Side-chain replacements in a minibinder against deoxyribose-phosphate aldolase

The target is deoxyribose-phosphate aldolase from Corynebacterium, possibly a single domain of the enzyme.

Target sequence: MSSPTSSSRTEVMLLDPACTREDAAAVIGRAVVGGYAAVCLPPTLFPLRDAPEDLRLVSVAGYPTGKHHPLIKASEAHMAVVNGAHEVHAVLDTANVVAGDLNAMISEIVTLREAVPYPAVLRVSPGEDGTGGDLDGDRVRVFCRAAVTAGADMVWARTDNDVAAMLEAVAGSTVAVAAPVDRAGVARVRVFADDLGHGI

Starting binder sequence: GKTEEELFEEADEILTRFEEGEGFSEEDMEKLRELLQHLKENNPNVKEHFFFLARMVEKFFGTDNPDAQELIAVIKELAQ

This is the structural model for those sequences.
Amino acid sequence: MSSPTSSSRTEVMLLDPACTREDAAAVIGRAVVGGYAAVCLPPTLFPLRDAPEDLRLVSVAGYPTGKHHPLIKASEAHMAVVNGAHEVHAVLDTANVVAGDLNAMISEIVTLREAVPYPAVLRVSPGEDGTGGDLDGDRVRVFCRAAVTAGADMVWARTDNDVAAMLEAVAGSTVAVAAPVDRAGVARVRVFADDLGHGI
Amino acid sequence: GKTEEELFEEADEILTRFEEGEGFSEEDMEKLRELLQHLKENNPNVKEHFFFLARMVEKFFGTDNPDAQELIAVIKELAQ
Repeated sequence: MSSPTSSSRTEVMLLDPACTREDAAAVIGRAVVGGYAAVCLPPTLFPLRDAPEDLRLVSVAGYPTGKHHPLIKASEAHMAVVNGAHEVHAVLDTANVVAGDLNAMISEIVTLREAVPYPAVLRVSPGEDGTGGDLDGDRVRVFCRAAVTAGADMVWARTDNDVAAMLEAVAGSTVAVAAPVDRAGVARVRVFADDLGHGI
Repeated sequence: GKTEEELFEEADEILTRFEEGEGFSEEDMEKLRELLQHLKENNPNVKEHFFFLARMVEKFFGTDNPDAQELIAVIKELAQ
């Protein structure tokens, strides 16, 4: 049986390149009214001024492609944390994921973990370059093994099909799965602010 | 003026070429300084971030690379 959808596990995302501080404030307001757990906003907008203390503030590093030098992604992630982000969603270099290069992925995540130190939450994902398609199940398993080994707190499933593979791959570890769909075992559901419309 | 995204894209290209064995040209250092200055001007907690960056540059490129040491010096100067 699937779990019921819950606003308490919902994260509202607005990462449009044109996102302004006014847009961010509107997303925060929607999250408060909707009882949502978190907002995900561009790192350049941090610190956020009017966020309630119990709302999780999530930002991103290397989004959406992950195709950046690891120092650049670490810099982006660390600045977000210093500026009040509670969680960072960092995107791995897609080439390493496609190649199944476990050691390269571990090295990248270890670097990001240093930039996003406990108690901040580190979420990692394969590249989100707009393909929208599923990764090979083997590559998903290798990615999840890297995330567990390197000490990430969450992995992001790009598609509904990746969710089942990731839940299986992280089973028995402390790593949680976030996804765009609400499925049994998913710890966080991320929705786009655009999909909620202006009247949530 | 350049956006923060444009500044990071320039830095990404520079660091990638540097890791491939090219050094930092004078133009490269100017672009990296421009990014660092932008971060300083637009972030209230930049000093803590700059100390982190200096540590990471040393970790990535080592203690005996003169171009990396110059970048570390620039980061520390701007952290003041």

Every complex described here is a computer model, so both structures and binding outcomes are predictions rather than measurements.

The first design replaces E with Y at position 48, in the binder's third helix, where the glutamate rests against target V82. Predicted binding is impaired, and the starting sequence remains the working design. The tyrosine keeps V82 and also reaches target H78, so these contacts do not explain the loss.

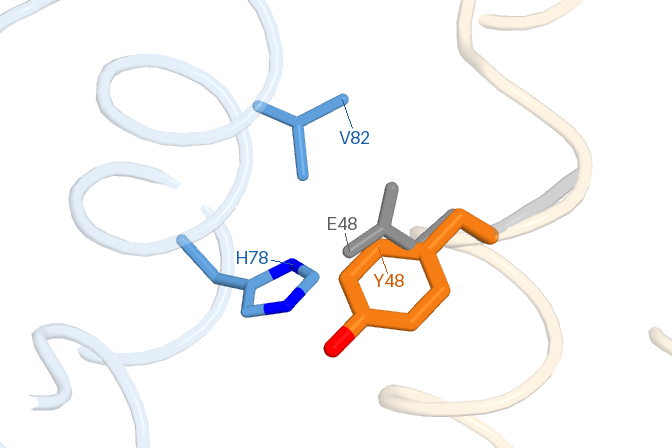
E to Y at position 48 beside target H78 and V82, with the old side chain gray, the new one orange and target residues blue. Only one of the repeated predictions is pictured each time, with dashes for its possible hydrogen bonds; some don't hold up in repeat predictions, and the text doesn't count them.

Next comes H to Y at position 49. This binder histidine hydrogen-bonds to target S75 and H78 and packs against both, as well as M79. The variant ranks below the working design in predicted binding and is dropped. Tyrosine preserves the packing but trades the two hydrogen bonds for one to the S75 backbone. The smaller imidazole ring probably suits these polar partners better.

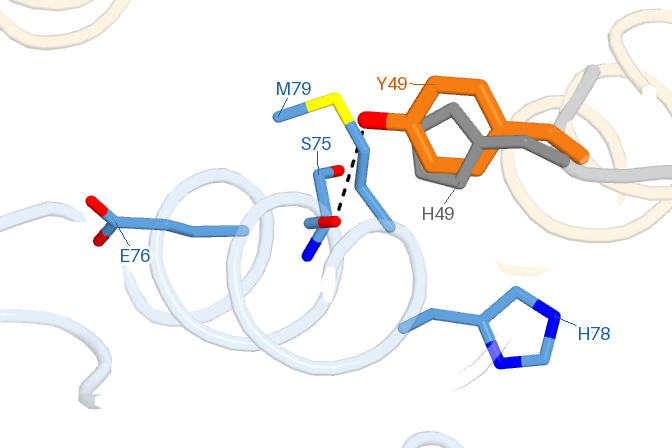
H to Y at position 49, with target S75, E76, H78 and M79.

Another design combines H to Y at position 49 with D to A at position 12, in the first helix. The aspartate lies against target H68 and hydrogen-bonds to the backbone of H69. The pair is predicted to lose heavily to the working design. Alanine makes neither contact, Y49 forms no hydrogen bond, and binder F8 and L15 lose packing on the target. Since the tyrosine alone costs less, removing a polar anchor at position 12 probably adds to the damage.

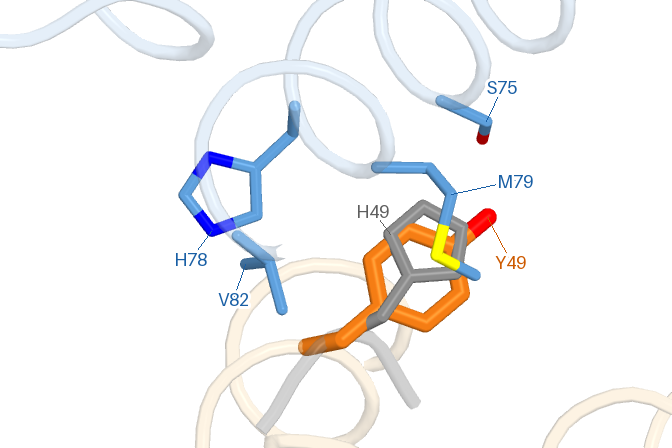
H to Y at position 49 in the double replacement, with target S75, H78, M79 and V82.

H to F at position 49 exchanges the same hydrogen-bonding histidine for a nonpolar ring. This hurts predicted binding, and the histidine stays. Phenylalanine still packs against target S75, H78 and M79 but cannot hydrogen-bond to them. Together with the tyrosine result, this suggests that aromatic packing cannot stand in for histidine's polar contacts.

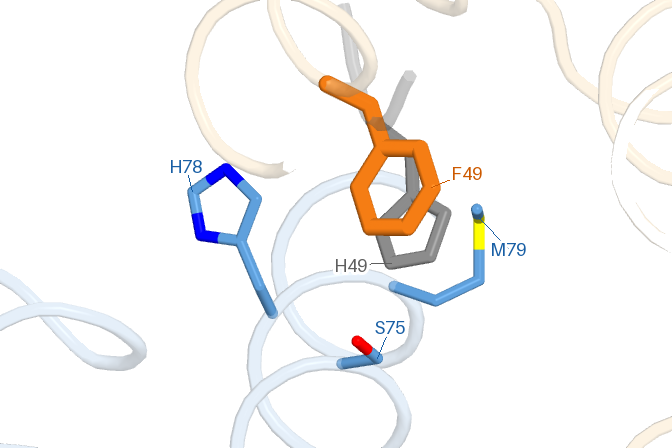
H to F at position 49, with target S75, H78 and M79.

The next design pairs D to S at position 12 with F to M at position 60. D12 holds the target's H68–H69 loop, while F60, in the third helix, touches target H69, P70 and T111. With both in place, the binder is predicted to outbind the working design, and it takes over that role. Serine keeps the backbone hydrogen bond and packs against both histidines, and methionine exchanges H69 for L71. The first helix also gains contacts, with binder E5 hydrogen-bonding to target H68, F8 reaching E76 and A11 meeting I72. A smaller polar residue and a more flexible hydrophobic one may let the helices settle more closely, but their contributions cannot be separated.

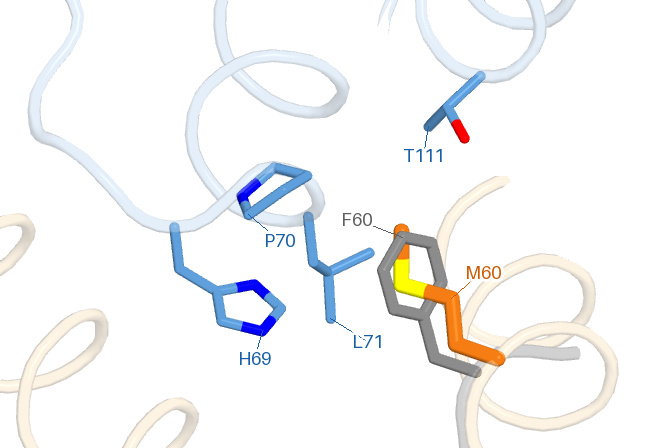
F to M at position 60, with target H69, P70, L71 and T111.

T to Q at position 16 alters a first-helix residue that only grazes target H69. Modelled binding is essentially preserved, and the replacement is not adopted. The longer glutamine makes no firmer contact, which suggests that this position is peripheral.

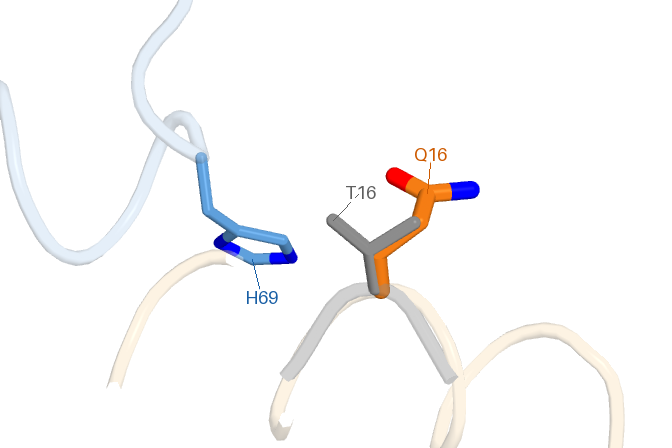
T to Q at position 16, with target H69.

F to L at position 52 changes a third-helix residue that packs against target A74, H78, E114 and A115. The variant ranks far below the working design in predicted binding. Leucine retains only H78 and A115, while binder L53 loses target S75 and M60 loses P70. The broad ring appears to bridge two helical stretches of the target in a way that leucine, though also hydrophobic, cannot.

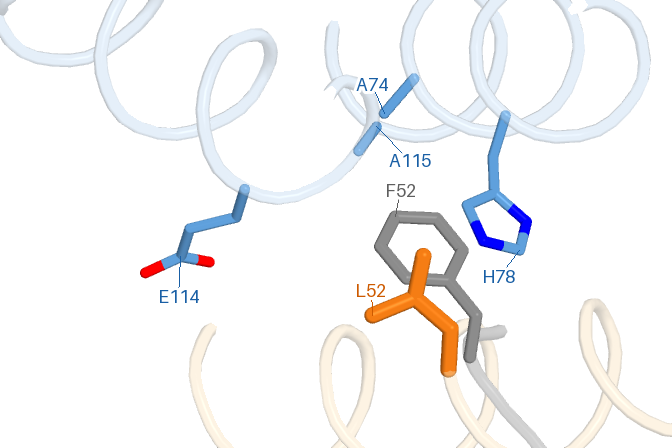
F to L at position 52, with target A74, H78, E114 and A115.

The same replacement, F to L at position 52, is then joined by A to P at position 11, where the binder's alanine sits against target I72. This design is expected to lose by a wide margin and is set aside. Leucine reaches E114 this time but again misses A74. Proline scarcely meets I72, and binder N45 loses its hydrogen bonds to target V82 and N83. Proline may distort the first helix, although the leucine alone could account for a large loss.

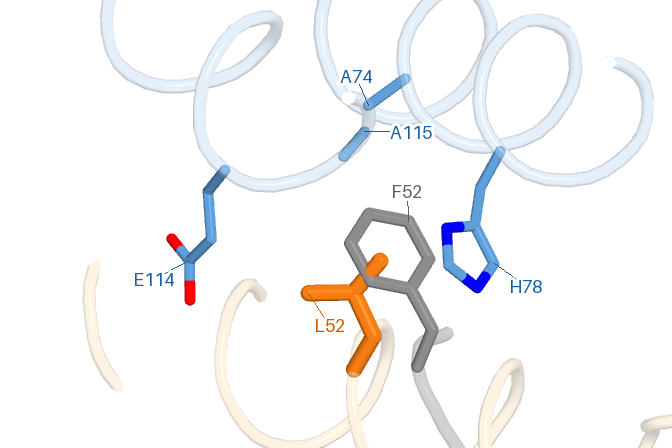
F to L at position 52 in the double replacement, with target A74, H78, E114 and A115.

E to Q at position 4 concerns the start of the first helix, where the working design's glutamate just brushes target T44. The replacement helps predicted binding and is carried into a new working design. Glutamine packs against T44. It is nearly the same size as glutamate, so the likely advantage is that a neutral amide sheds water more easily than a carboxylate on approaching the target.

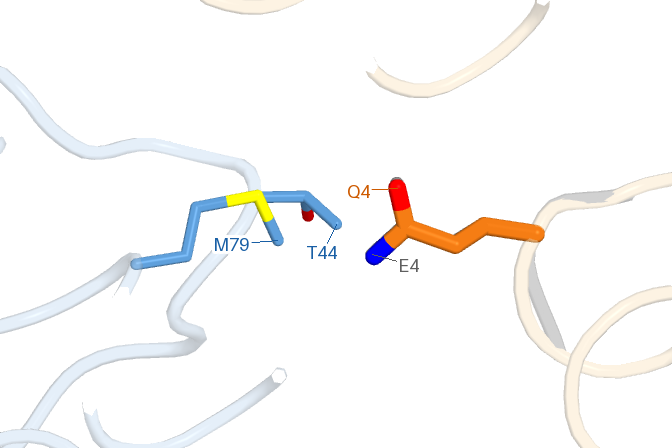
E to Q at position 4, with target T44 and M79.

L to N at position 15 changes a first-helix leucine that contacts target H69, L71 and I72. In the model, the resulting binder underperforms the working design. Asparagine keeps only H69, and new contacts from binder F61 to H69 and L71 do not make up the difference. A short polar side chain is probably a poor partner for the hydrophobic pair L71 and I72.

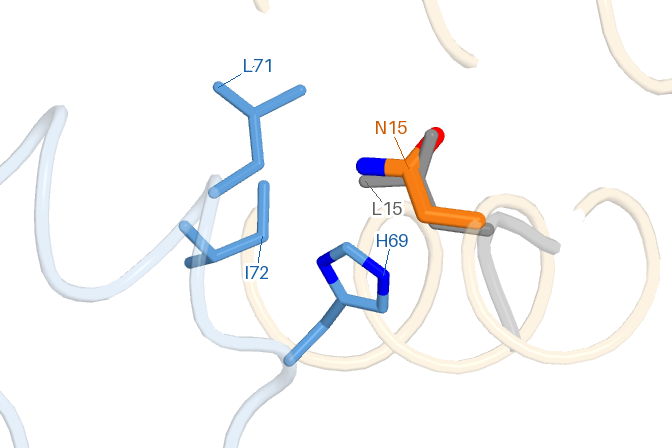
L to N at position 15, with target H69, L71 and I72.

The following design has E to D at position 9 and A to L at position 11. Binder E9 has only glancing contact with target H68, while A11 packs against I72. Predicted binding is severely impaired, and neither replacement is kept. Aspartate gains a hydrogen bond to H68 and leucine still meets I72, but binder L39 loses target M79. Crowding at position 11 is plausible, though this pair cannot establish it.

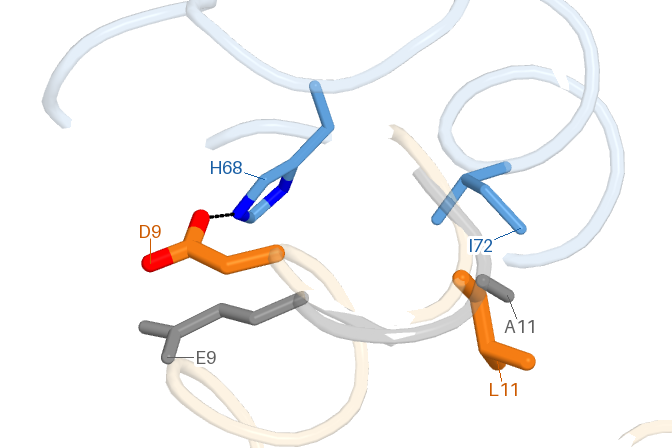
E to D at position 9 and A to L at position 11, with target H68 and I72.

A to F at position 11 changes that alanine beside target I72 on its own. The variant ranks much lower than the working design in predicted binding. Phenylalanine still touches I72, but neighboring binder S12 loses its packing on target H69. There seems to be little spare room here, and a bulky side chain may push the first helix out of place, as leucine may also have done.

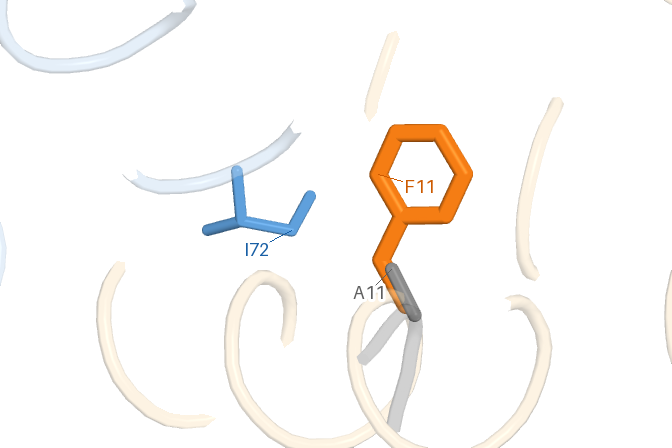
A to F at position 11, with target I72.

N to D at position 65 puts a charge in a binder loop, at a residue with no lasting target contact. The design likely ties with the working design on predicted binding and is not carried forward. The aspartate also stays clear of the target, consistent with the lack of effect.

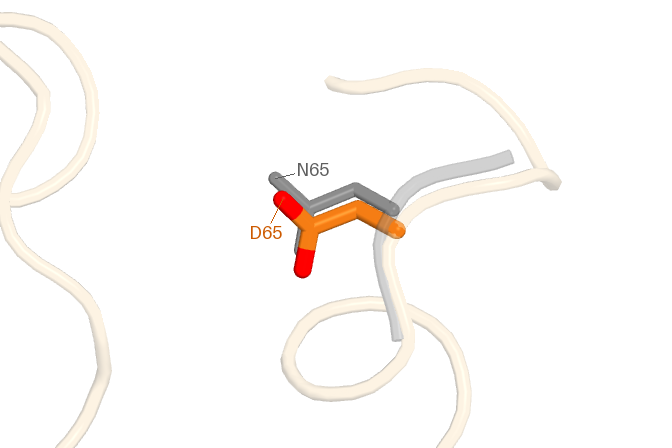
N to D at position 65, with no target residue near enough to be drawn.

F to Y at position 8 adds a hydroxyl to a first-helix ring that lies against target I72 and E76. This neither helps nor hurts predicted binding appreciably, so phenylalanine stays. Tyrosine keeps both contacts and hydrogen-bonds to target S75. Any benefit may be offset because binder E5 comes near the like-charged target E76 and binder M56 loses target E114.

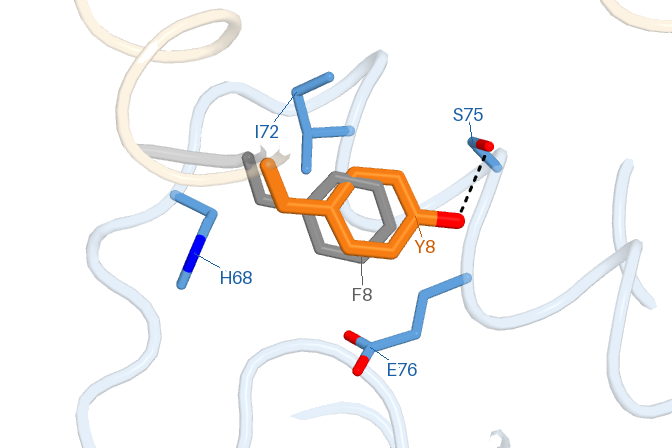
F to Y at position 8, with target H68, I72, S75 and E76.

A further design combines F to Y at position 8 with F to H at position 18. Binder F8 packs against target I72 and E76, whereas F18 has no consistent target contact. The binder is predicted to roughly match the working design, which is retained. Y8 again hydrogen-bonds to S75 and H18 stays off the target, while binder S12 and M56 lose packing on target H69 and L71, respectively. The extra hydrogen bond again brings no evident net gain.

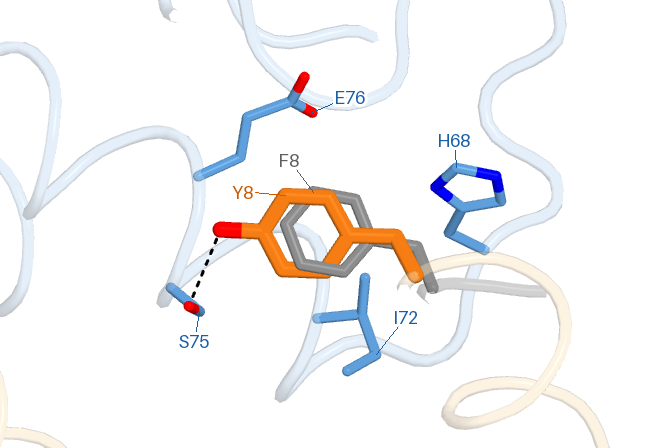
F to Y at position 8 in the double replacement, with target H68, I72, S75 and E76.

The best design overall carries E to Q at position 4, D to S at position 12 and F to M at position 60. Its interface is modelled with confidence, and its predicted binding is far better than that of the starting binder.

Final binder sequence: GKTQEELFEEASEILTRFEEGEGFSEEDMEKLRELLQHLKENNPNVKEHFFFLARMVEKMFGTDNPDAQELIAVIKELAQ

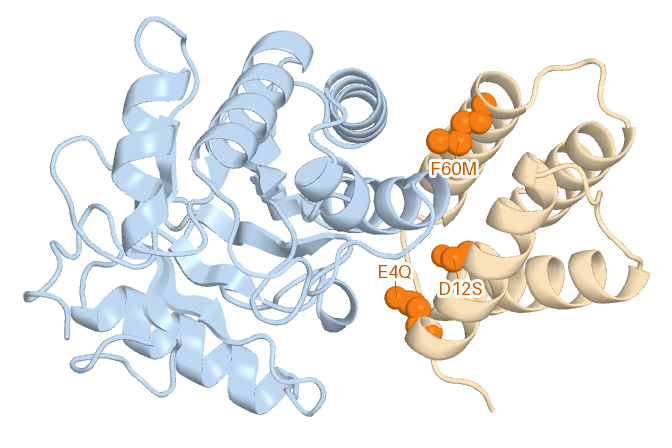
The final complex, with the target pale blue, the binder pale orange and the side chains that differ from the start as orange spheres.

Against this target, the predictions favor a binder that engages through its first and third helices. The first calls for neutral Q4 beside target T44, an aromatic ring at position 8, a small alanine at position 11 against I72, and hydrophobic L15 over L71 and I72. Position 12 appears to need a short polar side chain that hydrogen-bonds to the H69 backbone, and serine is favored there in combination with M60. In the third helix, the models prefer H49 for its hydrogen bonds to target S75 and H78, and F52 for its reach from A74 to A115. Binder N43 and N45, which hydrogen-bond to target N83, and K59, which forms a salt bridge with E114, also contribute contacts but are untested.

The predictions argue against bulk at position 11, a small polar residue at 15, tyrosine at 48, larger rings at 49 and leucine at 52. The replacements tried at positions 16, 18 and 65 make little difference, and an added contact or hydrogen bond does not by itself imply better predicted binding.